The binder covered a surface of a bacterial glutathione peroxidase made up of several loops and the adjoining parts of helices, where aromatic rings and prolines lay among charged and polar side chains. All structures and binding effects described here were inferred by computation, and none was observed experimentally.

Target sequence: MFRPTALLLLAAAGCAAPAAEPHDSFFDLSAESLAGETVDFASFSGRPVLVVNTASRCGFTPQYAGLEELHRRYGPRGLVVLGFPCNQFRGQEPGTAAEIRAFCSEEYGVTFPLMAKVEVLAGPGQSPVFADLGRRSGRLPEWNFAKYLVSPDGRSVRFFPTQVPPDDPELIAAIEAALGG

Starting binder, a 93-residue minibinder: DDDDEYESEEEYKRNKKRYAKLEKLIKKLTKKLADKYPNIERYKKQALRYAKKSKRMSRAVDILEDFAAFQKMLIREEFGDEALDEFDDLDDD

The predicted pose of the binder on its target:
Amino acid sequence: MFRPTALLLLAAAGCAAPAAEPHDSFFDLSAESLAGETVDFASFSGRPVLVVNTASRCGFTPQYAGLEELHRRYGPRGLVVLGFPCNQFRGQEPGTAAEIRAFCSEEYGVTFPLMAKVEVLAGPGQSPVFADLGRRSGRLPEWNFAKYLVSPDGRSVRFFPTQVPPDDPELIAAIEAALGG
Amino acid sequence: DDDDEYESEEEYKRNKKRYAKLEKLIKKLTKKLADKYPNIERYKKQALRYAKKSKRMSRAVDILEDFAAFQKMLIREEFGDEALDEFDDLDDD
Repeated sequence: MFRPTALLLLAAAGCAAPAAEPHDSFFDLSAESLAGETVDFASFSGRPVLVVNTASRCGFTPQYAGLEELHRRYGPRGLVVLGFPCNQFRGQEPGTAAEIRAFCSEEYGVTFPLMAKVEVLAGPGQSPVFADLGRRSGRLPEWNFAKYLVSPDGRSVRFFPTQVPPDDPELIAAIEAALGG
Repeated sequence: DDDDEYESEEEYKRNKKRYAKLEKLIKKLTKKLADKYPNIERYKKQALRYAKKSKRMSRAVDILEDFAAFQKMLIREEFGDEALDEFDDLDDD
């Protein structure tokens, strides 16, 4: 029941199926929400996930509106949008969890899940989520509102930099493909 | 403390001057980037509108400083460090 149809790069032919390592799927991870609850990403398994590092005082903060539109449009079809507040780019997210939640709700009506504030850049405090995204995609965020599209099996990740808006045709096509194309 | 969050009149005047300079800088940086980044004009308009919603001039300046810094990063990547030299007198403050 484990017949990969399209993968296979260096798989040993024949004797034993390759086993996934315990952390070789994005869905093996977890994070704390802004409310302090543990969110187990296994609950998203089988759904594409759009991960975005966010800030409330950034010139790109208006991208929240487009991200919410993606959540409303594609959420019923399975897309998960996850926001990760991050203060590492020019200190543009200094607030507490409560301040961040209030801002996102009041200014942009955000309804997709927001996680607790994290570090995304390489270093001892880097979020394990962003370490995993960086390993799979070859890219770490260069500014606020970088985007990662995680495949439904949690193994492939595509990076979209800050200047790619949430309504970009290429991003939309990637989301559509992940949902069922 | 609420007093720590309010701008003094001197801070406001200083920030208002910086805001005006940032608007001019961002406009020129946008023109430089427009052929390579067709969405940059839309993002300029959004950043300016968002900055104008700020109750404090210091926050409005911080938002525009962030956007200008991002534009400079793109210019450096597309055109090299020397391409930023033409903007020095606008950013000199």

The binder met this surface mainly with its second and third helices. Helix 2 lay against the target's Pro62 and Pro165, and helix 3 ran past the target's Arg90, Trp143 and Phe60. Each variant was built on the running best and compared with it.

## Variant 1: R42H/A69L

Carrying R42H/A69L, the complex appeared far less stable in prediction than the starting one. Binder Arg42, in helix 2, had rested on target Pro165 and formed a salt bridge with Asp167, while binder Ala69, in helix 3, had sat against target Arg90 and Trp143. No reliable binding arrangement emerged. Histidine is shorter than arginine and mostly neutral, and leucine needs more room than alanine, so either swap could have been responsible.

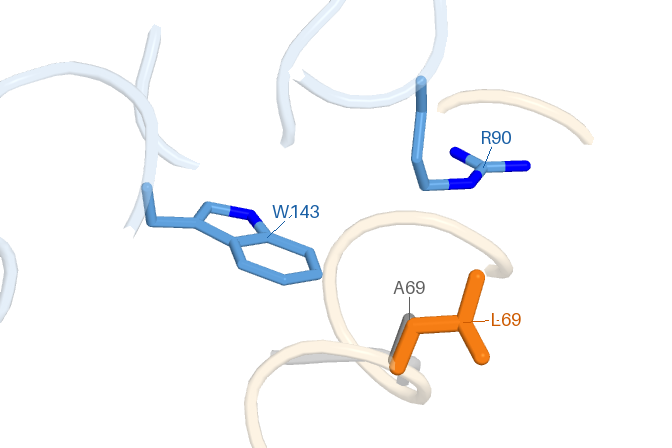
The A69L swap beside target Arg90 and Trp143, with the old side chain in gray, the new one in orange and target residues in blue. Here and below, any dashes link polar atoms that lie close in one sampled model; some don't hold up in repeat predictions, and the text doesn't count them.

## Variant 2: D66Y/F67Y

Where D66Y/F67Y was made, predicted affinity fell steeply. Binder Asp66, in helix 3, had hydrogen-bonded to target Trp143 and the Gly59 backbone, paired with the charge of Arg90, and touched Cys58 and Gln92. Binder Phe67 had lain on target Gly59 and Phe60. The variant could not be placed with confidence. A bulky neutral ring probably could not reproduce the aspartate's polar network, although the added hydroxyl at position 67 may also have contributed.

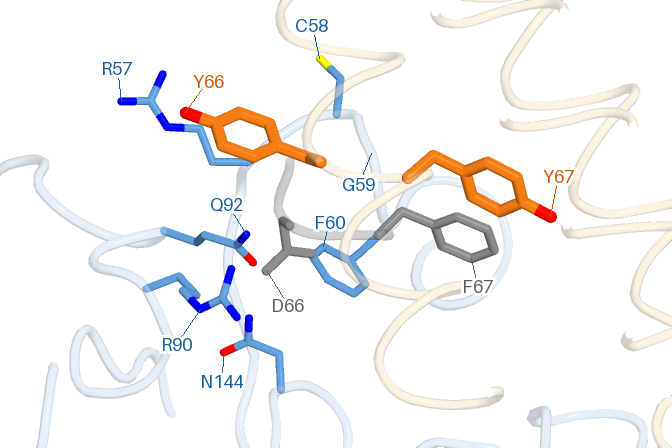
The D66Y/F67Y swaps with target residues including Cys58, Gly59, Phe60, Arg90 and Gln92.

## Variant 3: A69W/M73H

With A69W/M73H on the binder, computed binding was sharply down. Binder Ala69 and Met73, one helical turn apart, had both contacted target Trp143, with the methionine also reaching Glu142. Their replacements left the binder's position uncertain. Tryptophan may have crowded a site that fitted a methyl group, or the rigid, polar histidine may have covered the target's ring less well than flexible methionine.

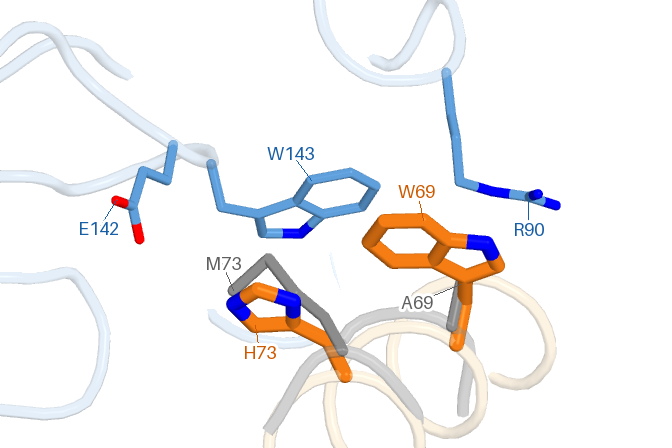
The A69W/M73H swaps near target Arg90, Glu142 and Trp143.

## Variant 4: R42A/E77Q

R42A/E77Q was predicted to reduce binding. Binder Ala42 kept neither of the arginine's contacts with target Pro165 and Asp167, and binder Asn39 also lost touch with Pro165. In helix 3, binder Glu77 had been near the like charge of target Glu142, whereas neutral Gln77 hydrogen-bonded to it. That exchange looked favorable, suggesting that the loss of the arginine outweighed it. Neither swap was kept.

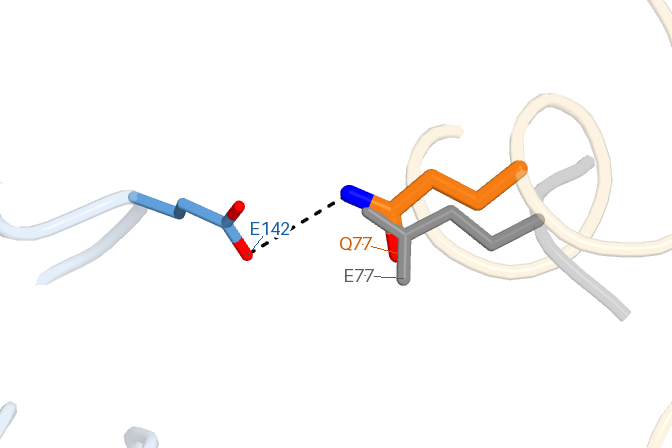
The E77Q swap next to target Glu142.

## Variant 5: D1G/N39Y

The modelled complex carrying D1G/N39Y appeared more stable than the running best. Binder position 1, at the amino terminus, had no lasting target contact before or after. In helix 2, binder Asn39 had touched only target Pro165, but Tyr39 lay against both Pro165 and Asp168 and hydrogen-bonded to the latter. A ring that covers a proline while offering a hydroxyl to an acid was the likelier source of the gain, though it was not tested alone. Both swaps were carried forward.

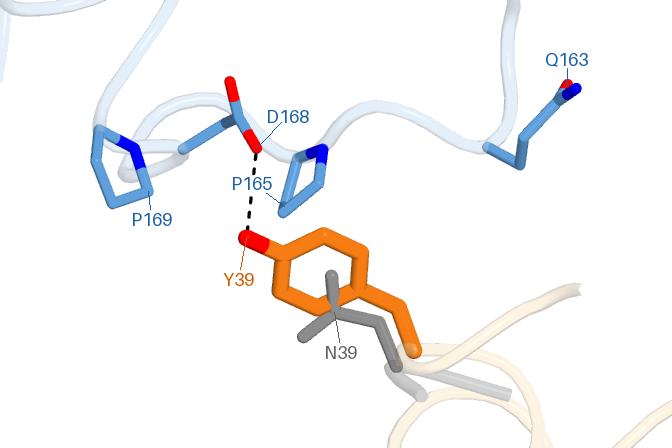
The N39Y swap among target Gln163, Pro165, Asp168 and Pro169.

## Variant 6: Y43W/F67Y

Where Y43W/F67Y was introduced, expected affinity dropped markedly. Binder Tyr43, in helix 2, had contacted target Phe60, Gln63, Gln163 and Pro165, with a hydrogen bond to Gln63. The larger Trp43 left Phe60 and Gln63, lay along Gln163, Val164 and Pro165, and hydrogen-bonded to Asp168. Binder Tyr67 still touched target Phe60. The whole binder shifted, making some new contacts but pulling its Tyr39 off Pro165 and Asp168. Added bulk at either position may have forced this move.

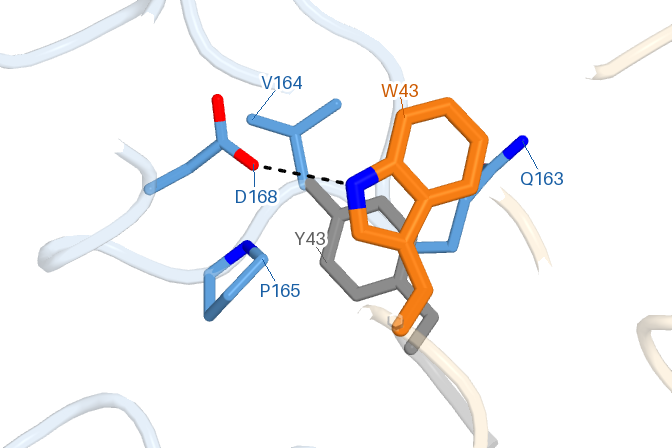
The Y43W swap near target Gln163, Val164, Pro165 and Asp168, with the old binder overlaid on the new pose.

## Variant 7: F67M

F67M alone sent predicted binding far below the running best. Binder Phe67 had rested on target Phe60, and Met67 touched both Phe60 and Gly59, while binder Asp62 lost its hydrogen bond to target Gln92. These small changes did not readily explain so large a drop. A rigid aromatic ring may have matched Phe60, or supported the binder's own helices, better than a flexible chain.

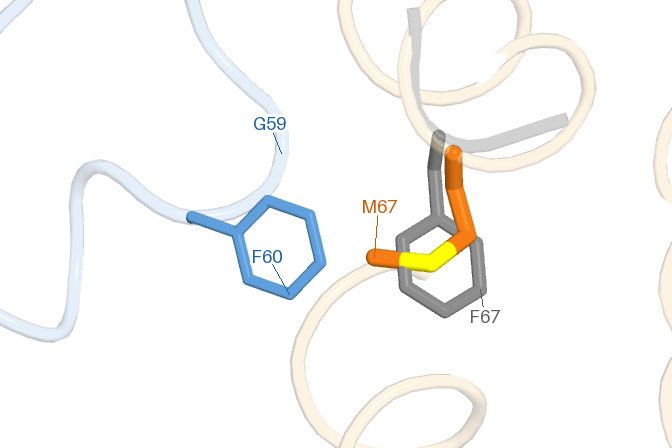
The F67M swap beside target Gly59 and Phe60.

## Variant 8: R42T/A69L

The prediction for R42T/A69L was a large reduction in binding, and no dependable pose was found. Threonine at binder position 42 lacked the length and charge that had paired arginine with target Asp167. Leucine again added bulk where binder Ala69 had met target Trp143. As in variant 1, the two possible costs could not be separated.

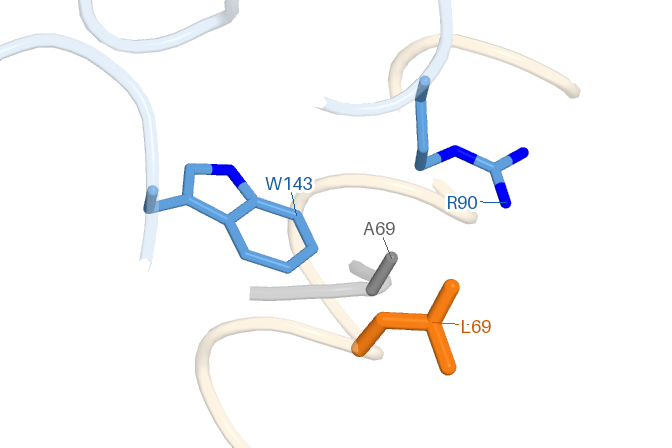
The A69L swap near target Arg90 and Trp143.

## Variant 9: D3E/D66A

Carrying D3E/D66A, the computed complex appeared less stable than the running best. Binder Asp3, in the amino-terminal loop, had formed a salt bridge with target Arg57, which Glu3 did not maintain. Binder Ala66 merely touched target Arg90, without the aspartate's salt bridge or its hydrogen bonds to Gly59 and Trp143. Binder Asp62 and Met73 also lost their contacts with target Gln92 and Trp143, respectively, although binder Tyr50 reached Cys58. Together with variant 2, this suggested that position 66 needed its carboxylate, but the change at position 3 may have shared the cost.

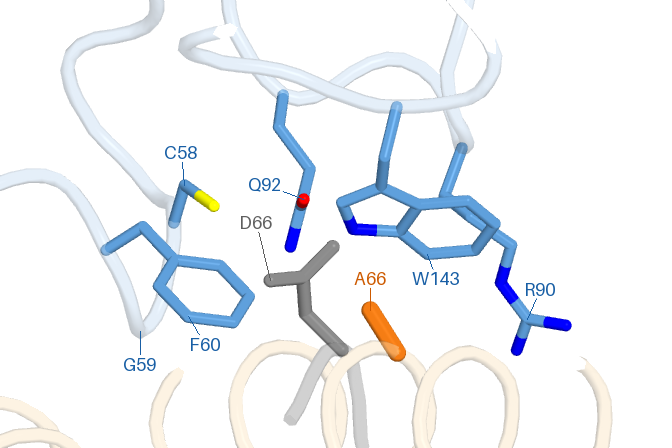
The D66A swap among target Cys58, Gly59, Phe60, Arg90, Gln92 and Trp143.

## Variant 10: R42V/F70Y

Where R42V/F70Y was made, modelled affinity fell a long way, and the binder had no convincing placement. Valine at binder position 42 could offer no charge to target Asp167. Binder Phe70, in helix 3, had nestled among target Phe60, Trp143, Thr162 and Gln163, where an extra hydroxyl might have lacked room or a partner. Either swap could have accounted for the result.

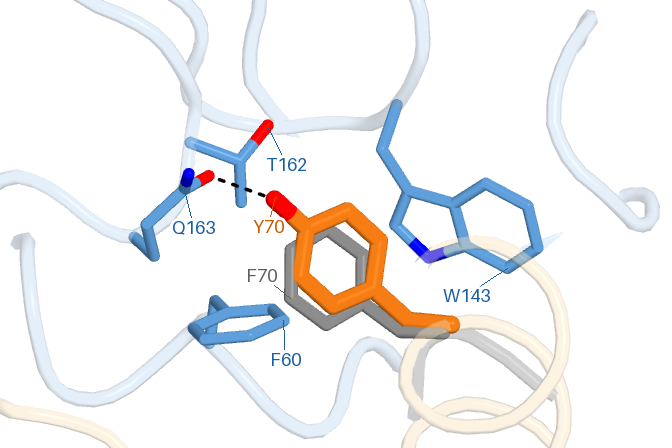
The F70Y swap among target Phe60, Trp143, Thr162 and Gln163.

## Variant 11: Y50F

With Y50F on the binder, predicted binding was up against the running best. Binder Tyr50, in helix 2, had lain on target Thr61 and Pro62 and hydrogen-bonded to the Ser56 backbone. Phe50 gave up that bond, kept both packing contacts and also reached target Phe103. The site apparently rewarded nonpolar packing more than the hydrogen bond, perhaps because burying a hydroxyl means stripping it of water. The swap was carried forward.

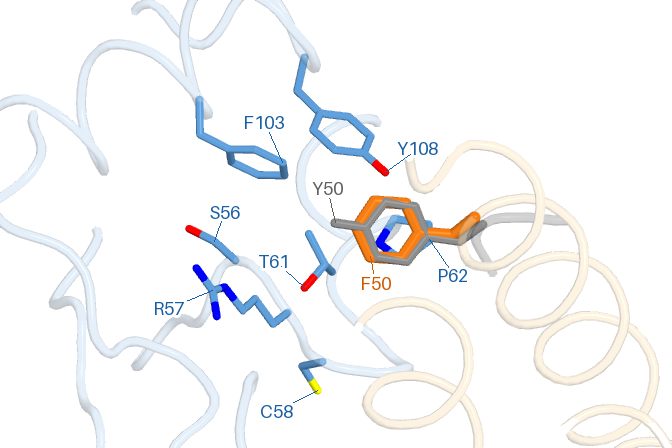
The Y50F swap with target residues including Ser56, Thr61, Pro62 and Phe103.

## Variant 12: F67M

F67M, now made alongside binder Phe50, was predicted to weaken binding. Binder Met67 again touched target Gly59 as well as the Phe60 that phenylalanine had covered, and no contact was lost elsewhere. The contacts thus offered no explanation, but a second decline from this swap alone supported a preference for phenylalanine.

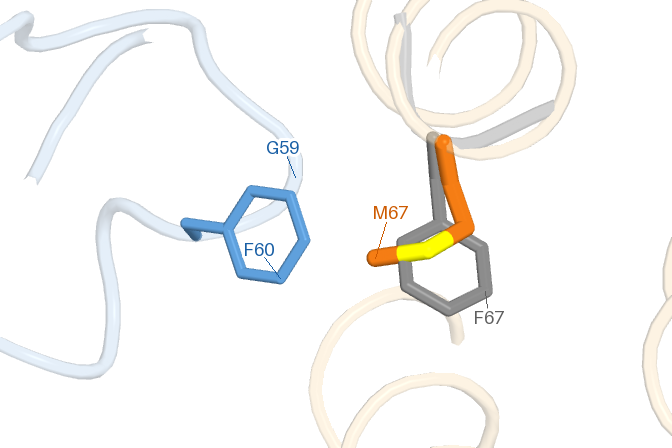
The F67M swap against target Gly59 and Phe60.

## Variant 13: D62I/E65D

The predicted complex carrying D62I/E65D appeared less stable than the running best. Both positions lay in helix 3. Binder Ile62, like the aspartate before it, only grazed target Arg57 and Gln92. Binder Glu65 had scarcely reached target Arg90, whereas Asp65 formed a salt bridge with it, and binder Asp2 gained one with Arg57. However, binder Asp66 lost its packing and salt bridge with Arg90. Asp65 may simply have drawn the arginine away from an existing partner, and isoleucine may have been ill suited to this polar edge.

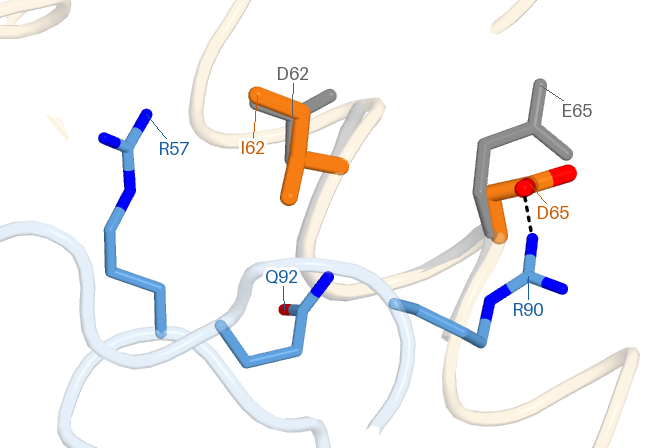
The D62I/E65D swaps near target Arg57, Arg90 and Gln92.

## Variant 14: Y43N/E77Q

Where Y43N/E77Q was made, computed affinity climbed. Binder Asn43 gave up the tyrosine's contacts with target Gln63 and Pro165, but stayed against Phe60 and Gln163 and hydrogen-bonded to the Gln163 backbone. Binder Tyr37, in the loop before helix 2, regained contact with Gln163. Binder Gln77 again replaced a like-charge encounter with a hydrogen bond to target Glu142, this time with Arg42 intact, unlike in variant 4. A compact amide at position 43 and relief of repulsion at 77 were both plausible benefits, and the pair was carried forward.

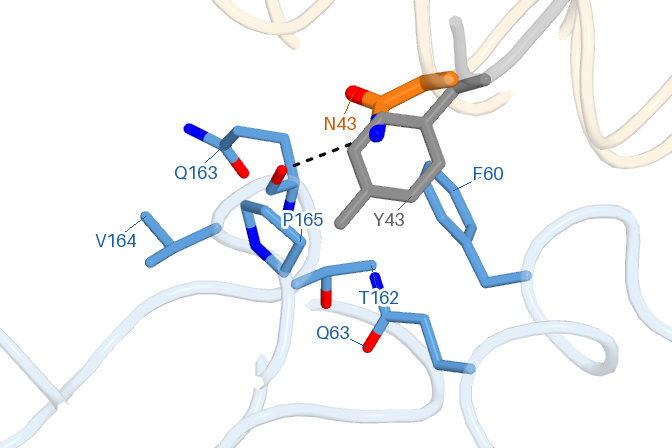
The Y43N swap with target residues including Phe60, Gln63, Gln163 and Pro165.

## Variant 15: F67V/F70L

With F67V/F70L on the binder, expected binding was down. Binder Val67 still touched target Phe60. Binder Leu70 kept the phenylalanine's neighbors, target Phe60, Trp143, Thr162 and Gln163, and its backbone gained a hydrogen bond to Gln163. Elsewhere, binder Tyr39 left target Asp168 for Gln163 and Val164, and binder Ile40 replaced Tyr37 against Gln163. The smaller aliphatic side chains probably filled this aromatic patch less completely, which may have let helix 2 move. The pair was not kept.

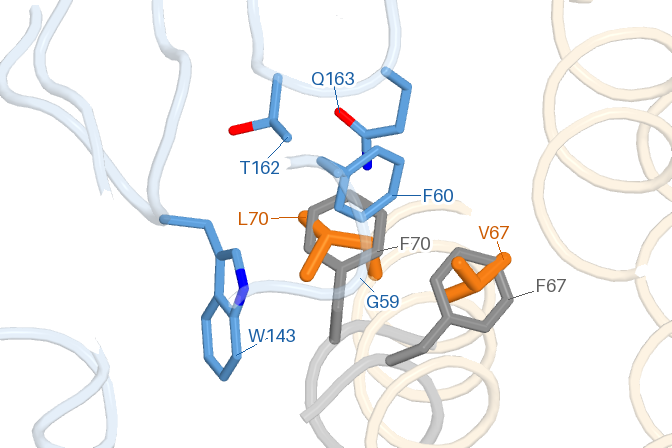
The F67V/F70L swaps among target Gly59, Phe60, Trp143, Thr162 and Gln163.

## The final design and the target's preferences

The best design overall was variant 14, which combined D1G/N39Y/Y43N/Y50F/E77Q. It was predicted to bind far better than the starting design, and its interface was modelled with confidence.

Final binder: GDDDEYESEEEYKRNKKRYAKLEKLIKKLTKKLADKYPYIERNKKQALRFAKKSKRMSRAVDILEDFAAFQKMLIRQEFGDEALDEFDDLDDD

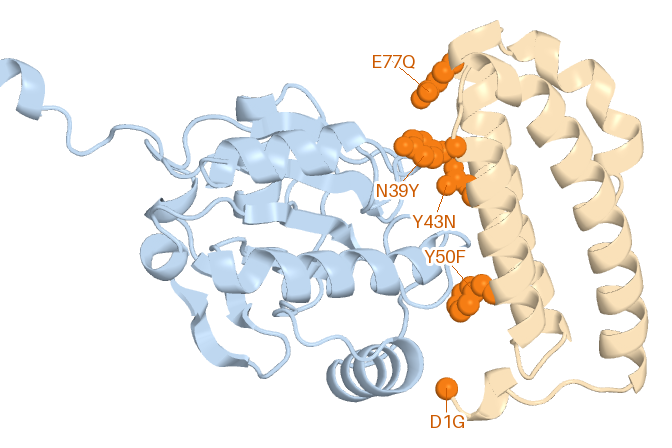
The final complex, with the target in pale blue, the binder in pale orange and side chains that differ from the start as orange spheres.

The predictions favored a nonpolar center, with binder Phe67 and Phe70 against target Phe60, and binder Phe70, Met73 and a small Ala69 against target Trp143. They also favored binder Phe50 against target Thr61, Pro62 and Phe103. Around these, they favored well-matched polar groups on the binder: Asp66 bonding to target Gly59 and Trp143, Arg42 paired with Asp167, Tyr39 reaching Asp168, Asn43 meeting the Gln163 backbone, and neutral Gln77 beside Glu142.

Only the preferences at positions 50 and 67 rested on single swaps, and the rest were inferred from pairs. With that caution, the predictions argued against replacing binder Arg42, Asp66, Phe67 or Phe70, enlarging positions 43 or 69, keeping a hydroxyl at position 50, or adding a salt bridge that merely competes with an existing one.